# Interface mutations in a nanobody designed against a DUF951 protein

The starting design was a nanobody (VHH) modelled against the strands and adjoining loops of a DUF951 domain-containing protein from Chloroflexota.

Target sequence: MLPDLDLNDVIRMRKPHPCGGYEWRVVRLGADIGLVCLTCGRRIMLDRRSLRNRMKTIVSKAEANDAQE

Starting nanobody: EVQLVESGGGLVQPGGSLTLSCAASGFTISGGWLAWYRQAPGKKRELVAGIAERGIAEYMDSVKGRFTISRDNAKNSVYLQMNSLRAEDTAVYYCAAFRLSGSFTKYWGQGTLVTVSS

A model of the two together, with the target as the first chain:
Amino acid sequence: MLPDLDLNDVIRMRKPHPCGGYEWRVVRLGADIGLVCLTCGRRIMLDRRSLRNRMKTIVSKAEANDAQE
Amino acid sequence: EVQLVESGGGLVQPGGSLTLSCAASGFTISGGWLAWYRQAPGKKRELVAGIAERGIAEYMDSVKGRFTISRDNAKNSVYLQMNSLRAEDTAVYYCAAFRLSGSFTKYWGQGTLVTVSS
Repeated sequence: MLPDLDLNDVIRMRKPHPCGGYEWRVVRLGADIGLVCLTCGRRIMLDRRSLRNRMKTIVSKAEANDAQE
Repeated sequence: EVQLVESGGGLVQPGGSLTLSCAASGFTISGGWLAWYRQAPGKKRELVAGIAERGIAEYMDSVKGRFTISRDNAKNSVYLQMNSLRAEDTAVYYCAAFRLSGSFTKYWGQGTLVTVSS
């Protein structure tokens, strides 16, 4: 089940982008989800089913206020 | 130990400019996504600008064209050039660094106050 996503959440994918990056920021919400790679800046659009299959976890919610770890 | 230290905040009149600086110690910024956030009184902290590890920058709509984020990996620093400042830009500005390799780690600075008032 795809968790609720908000704009500016950071997610980690199961497999790396060809640039080597795993982390993506949510930049558009809708029927398709817009994502930008935090390593190279490439933008992609995935439908919610494709994103569910590719996403490993949400690593940061947009409204987190404290440094962790 | 890891620290992010912001500087450059202050009082400025509408239409003015400020440059914020953020110096990192205890880690290198070259492996991370860097950002400036701000929090005005009574409001949630919001992303102002972010810059990818390889240098592509993004901005919230209300600051696009007025603010510029940049990184200097040799100086281990990130900057925010703020031009054409408005009263609504008044906030505490925070530098953030998100390490992208291995375990994801997020670091925050302590903040620097920017006040835009006549």

The structures were computed, as was every verdict on stronger, weaker or unchanged binding; nothing was measured. Numbering runs sequentially along each chain, with no antibody scheme.

The binder's CDR2 lay along a target loop, where E53 and R54 made backbone hydrogen bonds to target T39 and I56 rested on target G41. Binder E58 formed salt bridges with target R25 and R43, while W33 in CDR1 covered target R25 and L38. From CDR3, L100 met target E23 and L38, and F104 lay across target V10, E23, V59 and S60. Framework K44 paired with E63 in the target's tail. Each mutant was built on and compared with the reference, the best design up to that point.

1. L100E in CDR3 ranked lower than the starting design. The leucine had rested against target E23 and L38, and with glutamate the complex could not be modelled reliably. An acid here probably both repels E23 and offers little nonpolar surface to L38.

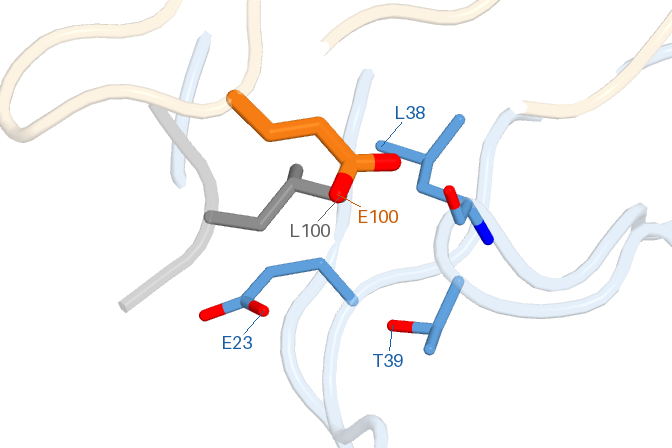
L100E beside target E23, L38 and T39, with the old side chain gray, the new one orange and target residues blue. Throughout, dashed lines are the polar contacts of just the one model drawn; the description keeps to bonds found in a majority of the models.

2. E58Y in CDR2 also ranked lower. The glutamate had bridged target R25 and R43 while touching V36, and the mutant had no dependable placement. Tyrosine can stack on an arginine, but it lacks the negative charge that this basic patch seemed to call for.

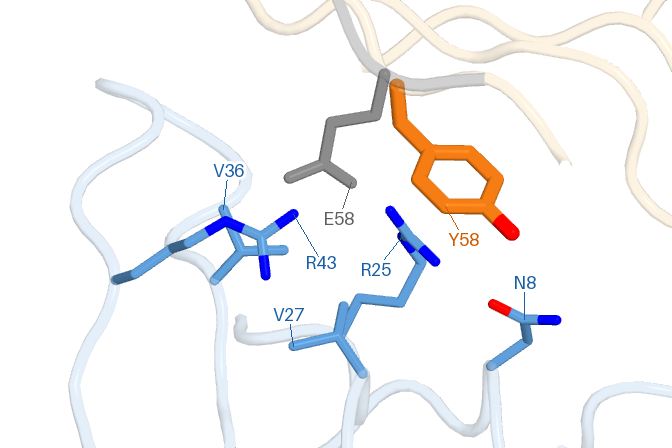
E58Y laid onto the reference pose, near target R25, V36 and R43.

3. S101G in CDR3 ranked higher and became the reference. Serine had made no consistent contact, whereas the glycine backbone hydrogen-bonded to target E23. Glycine allows backbone angles that other residues disfavor, which may have let the loop turn toward the target.

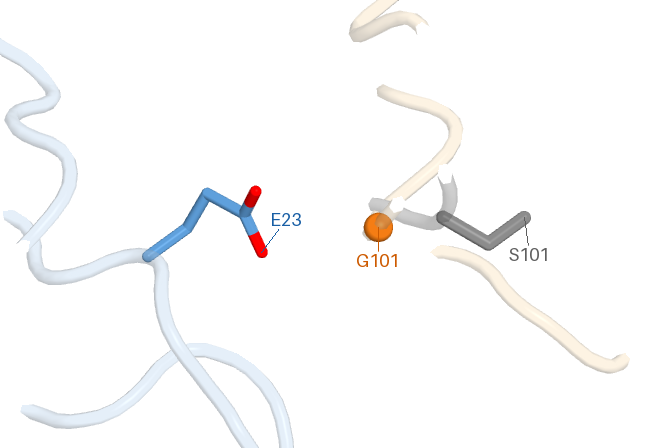
S101G beside target E23.

4. With A52N in CDR2, the design ranked far lower. Alanine had only grazed the target stretch from C37 to G41, and asparagine left the binding mode uncertain. Its amide may have been pressed against that loop without suitable hydrogen-bond partners.

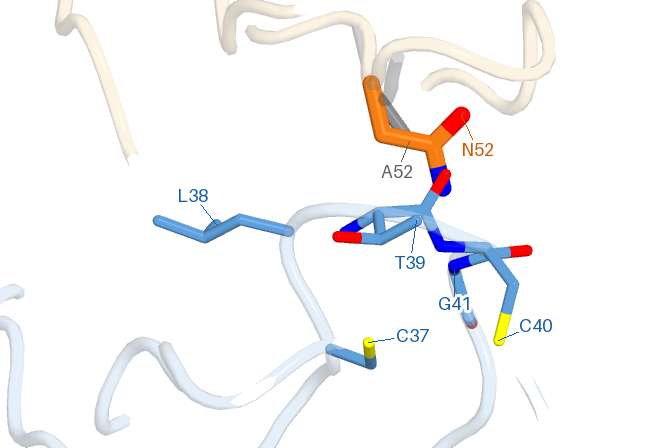
A52N superimposed on the reference pose, along target C37 to G41.

5. E58W ranked far below the reference. No trustworthy complex emerged once the partner of target R25 and R43 was gone. As with tyrosine, the likely cost was the lost charge, perhaps compounded by fitting a larger ring beside target V36.

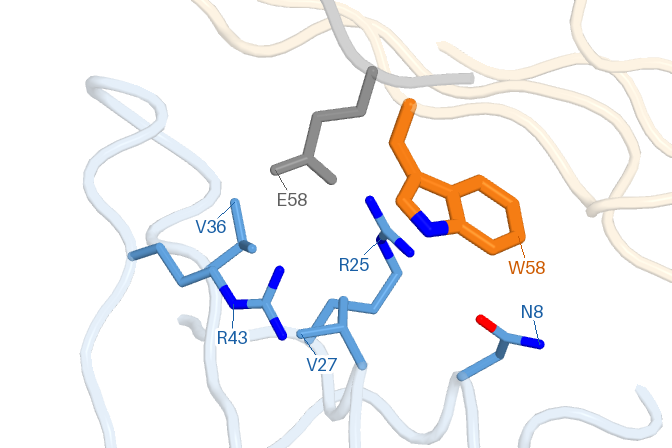
E58W among target N8, R25, V27, V36 and R43.

6. W33L in CDR1 likewise ranked far lower. Tryptophan had spanned target R25 and L38, and the leucine mutant could not be placed with confidence. An indole offers a broad face to both arginine and aliphatic side chains, and leucine was presumably too small to do the same.

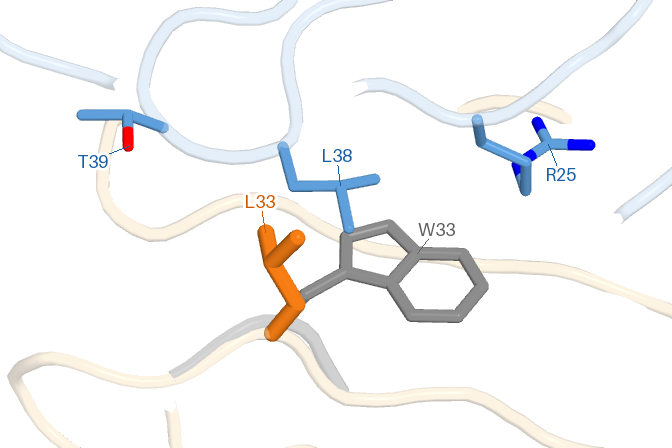
W33L overlaid on the reference pose, with target R25, L38 and T39.

7. F104I in CDR3 lowered the ranking. Isoleucine still touched target E23 and V59 but no longer reached V10 or S60. The shorter, branched side chain apparently gave up part of the ring's coverage and supplied nothing in exchange.

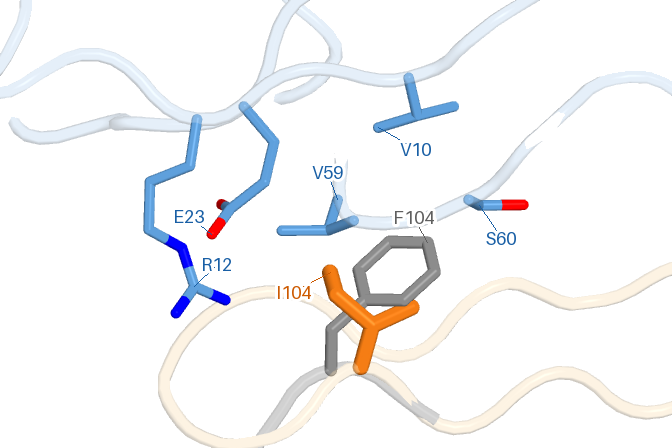
F104I facing target V10, R12, E23, V59 and S60.

8. The triple mutant R54S, E58R and G102A ranked far lower and had no reliable pose. In the reference, binder R54 had hydrogen-bonded to the backbones of target C19 and T39, and the G102 backbone to target R12. E58R put a positive charge where an acid had paired with target R25 and R43. That reversal is a natural suspect, although its effect could not be separated from the other two.

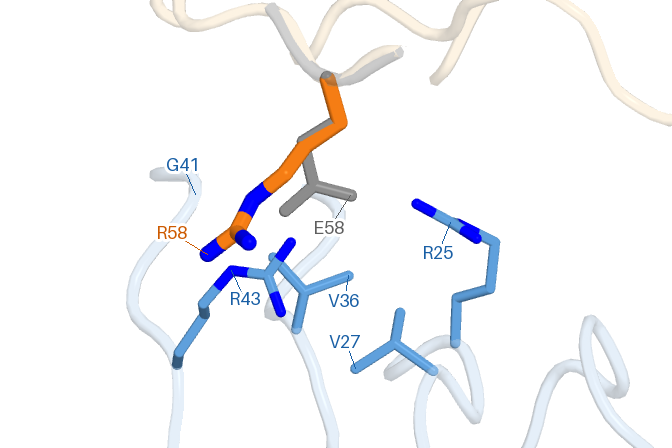
E58R, with the mutant laid onto the reference pose, near target R25, V36 and R43.

9. F98T in CDR3 ranked lower. Phenylalanine had only brushed target V10 and S60, and threonine made no persistent contact. So small a loss hardly explains the result; the ring may also have supported the shape of CDR3.

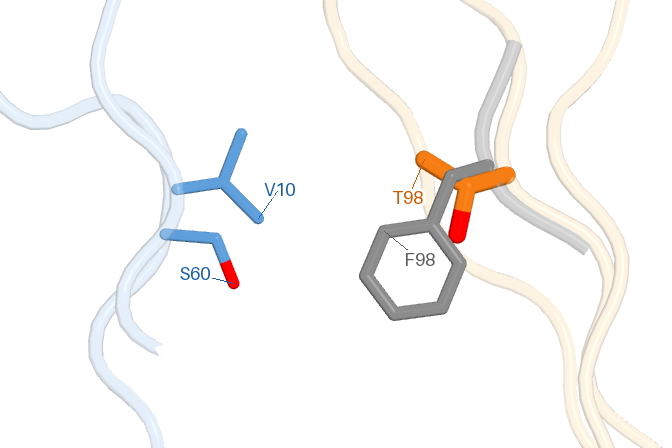
F98T near target V10 and S60.

10. F104N ranked about level with the reference and was not kept. Like isoleucine, asparagine retained target E23 and V59 and lost V10 and S60, but it added a hydrogen bond to E23. Elsewhere, binder F98 settled against target L38 and V59, and binder R45 gained a salt bridge to target D66. These gains plausibly offset the missing ring.

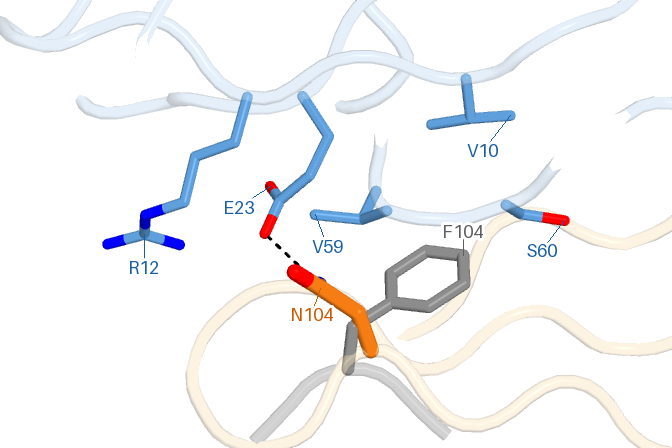
F104N with target V10, R12, E23, V59 and S60.

11. F98N sent the design far lower in rank. The light contact with target V10 and S60 gave way to a complex too uncertain to interpret. Taken with the threonine mutant, this suggested that a large nonpolar residue mattered here more than its direct contacts implied.

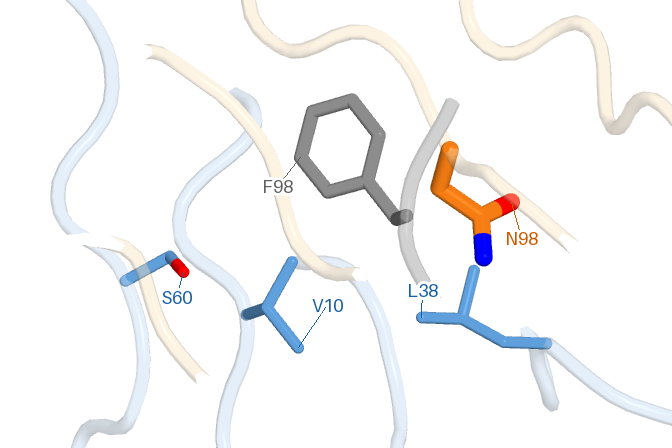
F98N beside target V10, L38 and S60.

12. E53V in CDR2 ranked far higher and was carried forward with S101G. Valine made the same backbone hydrogen bonds to target L38 and T39 and leaned on T39 just as glutamate had, so the contacts do not explain the gain. A β-branched residue may have steadied the extended backbone, or removing an unpaired charge may have made this edge easier to bury.

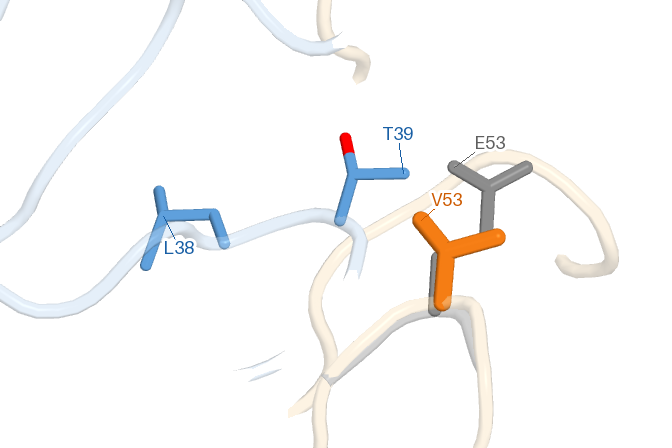
E53V against target L38 and T39.

13. Together, A52F, R54L and F104Y ranked higher, and all three entered the reference. Binder F52 lay against target V36, C37, L38, C40 and G41, a region alanine had only skimmed. L54 lost the arginine's contacts with target C19 but kept the backbone bond to T39. Y104 gave up target V10 and S60, stayed on E23 and V59, and hydrogen-bonded to R12 and E23, as suits a hydroxyl that can both accept and donate. Framework Q39 and K44 gained hydrogen bonds to target N65 and A64, respectively, while binder W33 and L47 left target R25 and binder I56 left target G41. This mutant alone could not assign credit to any one mutation.

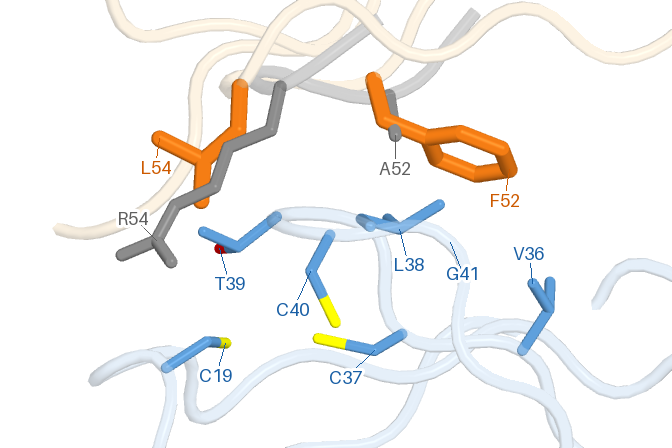
A52F and R54L with target C19 and the stretch from V36 to G41.

14. Combining V53A, F98L and Y104R gave a far lower ranking. A53 preserved the valine's contacts. L98 held only target V10, where phenylalanine had by now also engaged L38 and S60, and R104 held only target V59, losing the hydrogen bonds to R12 and E23. Binder W33 regained target R25 and binder G101 regained target E23, but the Q39 and K44 hydrogen bonds to the tail disappeared. The thinner CDR3 side-chain contacts were a plausible cause, though the three mutations were confounded.

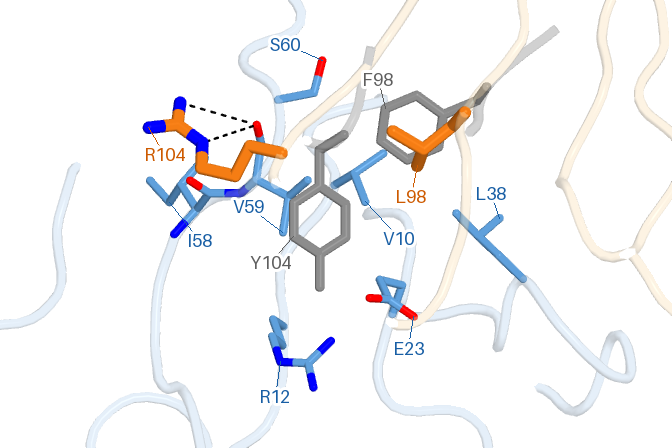
F98L and Y104R among target V10, R12, E23, L38, V59 and S60.

15. F52S ranked lower than the reference. Serine hydrogen-bonded to the backbone of target T39 and touched T39 and C40, a much smaller footprint than the ring's. Binder I56 picked up target C40 and G41, and binder W33 target R25, while Q39 and K44 again lost their hydrogen bonds to the tail. Broad nonpolar coverage at position 52 seemed worth more than the added polar bond.

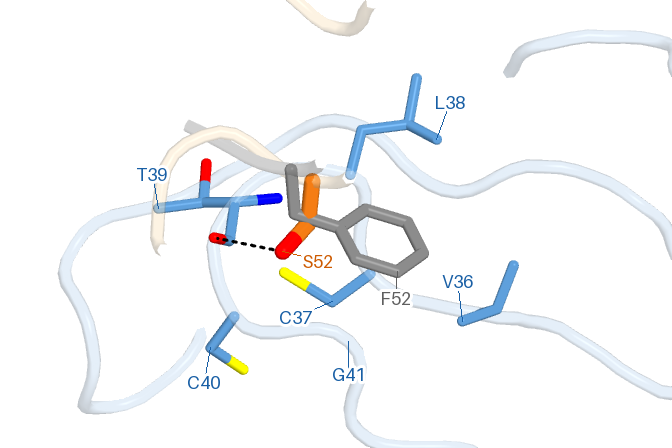
F52S along target V36 to G41.

16. On its own, Y104R ranked far lower. Arginine formed a salt bridge with target E23, but it left V59 and pressed its positive charge close to target R12, to which tyrosine had hydrogen-bonded. Repulsion and lost packing probably outweighed the new ion pair. This mutation could therefore have accounted for much of the drop in mutant 14, although the arginine sat differently there.

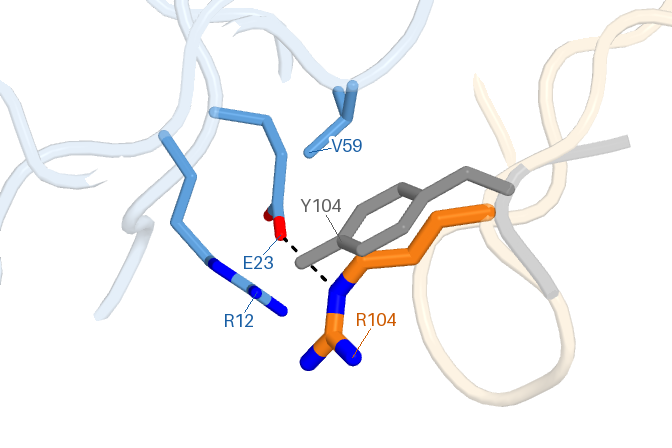
Y104R with target R12, E23 and V59.

The best design overall was mutant 13, which carried A52F, E53V, R54L, S101G and F104Y. It ranked far higher than the start, and its interface was predicted with confidence.

Final nanobody: EVQLVESGGGLVQPGGSLTLSCAASGFTISGGWLAWYRQAPGKKRELVAGIFVLGIAEYMDSVKGRFTISRDNAKNSVYLQMNSLRAEDTAVYYCAAFRLGGSYTKYWGQGTLVTVSS

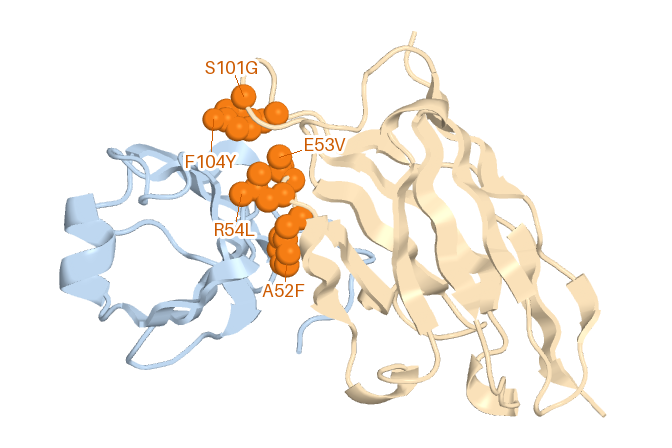
The final complex, with the target pale blue, the binder pale orange and side chains that differ from the start as orange spheres.

Against this target, the predictions favored a CDR2 that paired its backbone with target L38 and T39 and presented nonpolar side chains to that loop. Phenylalanine suited position 52, and valine did far better than glutamate at 53. Leucine was accommodated at 54 but never tested alone. Position 58 called for an acid facing target R25 and R43.

Around target L38, the predictions favored large hydrophobic residues: binder W33, F98 and L100. Glycine was preferred to serine at 101, although its hydrogen bond did not persist in the final model. Position 104 suited an aromatic ring or a neutral hydrogen-bonding group, and tyrosine offered both to the patch formed by target R12, E23 and V59. Framework Q39, K44, R45 and W108 held the target's tail from E63 to A67 in the model, but were never mutated.

The changes to avoid, by these predictions, were placing like charges together (an acid at 100, arginine at 104), removing the acid at 58, shrinking the aromatics at 33 and 98, putting isoleucine at 104, and using a small polar residue at 52.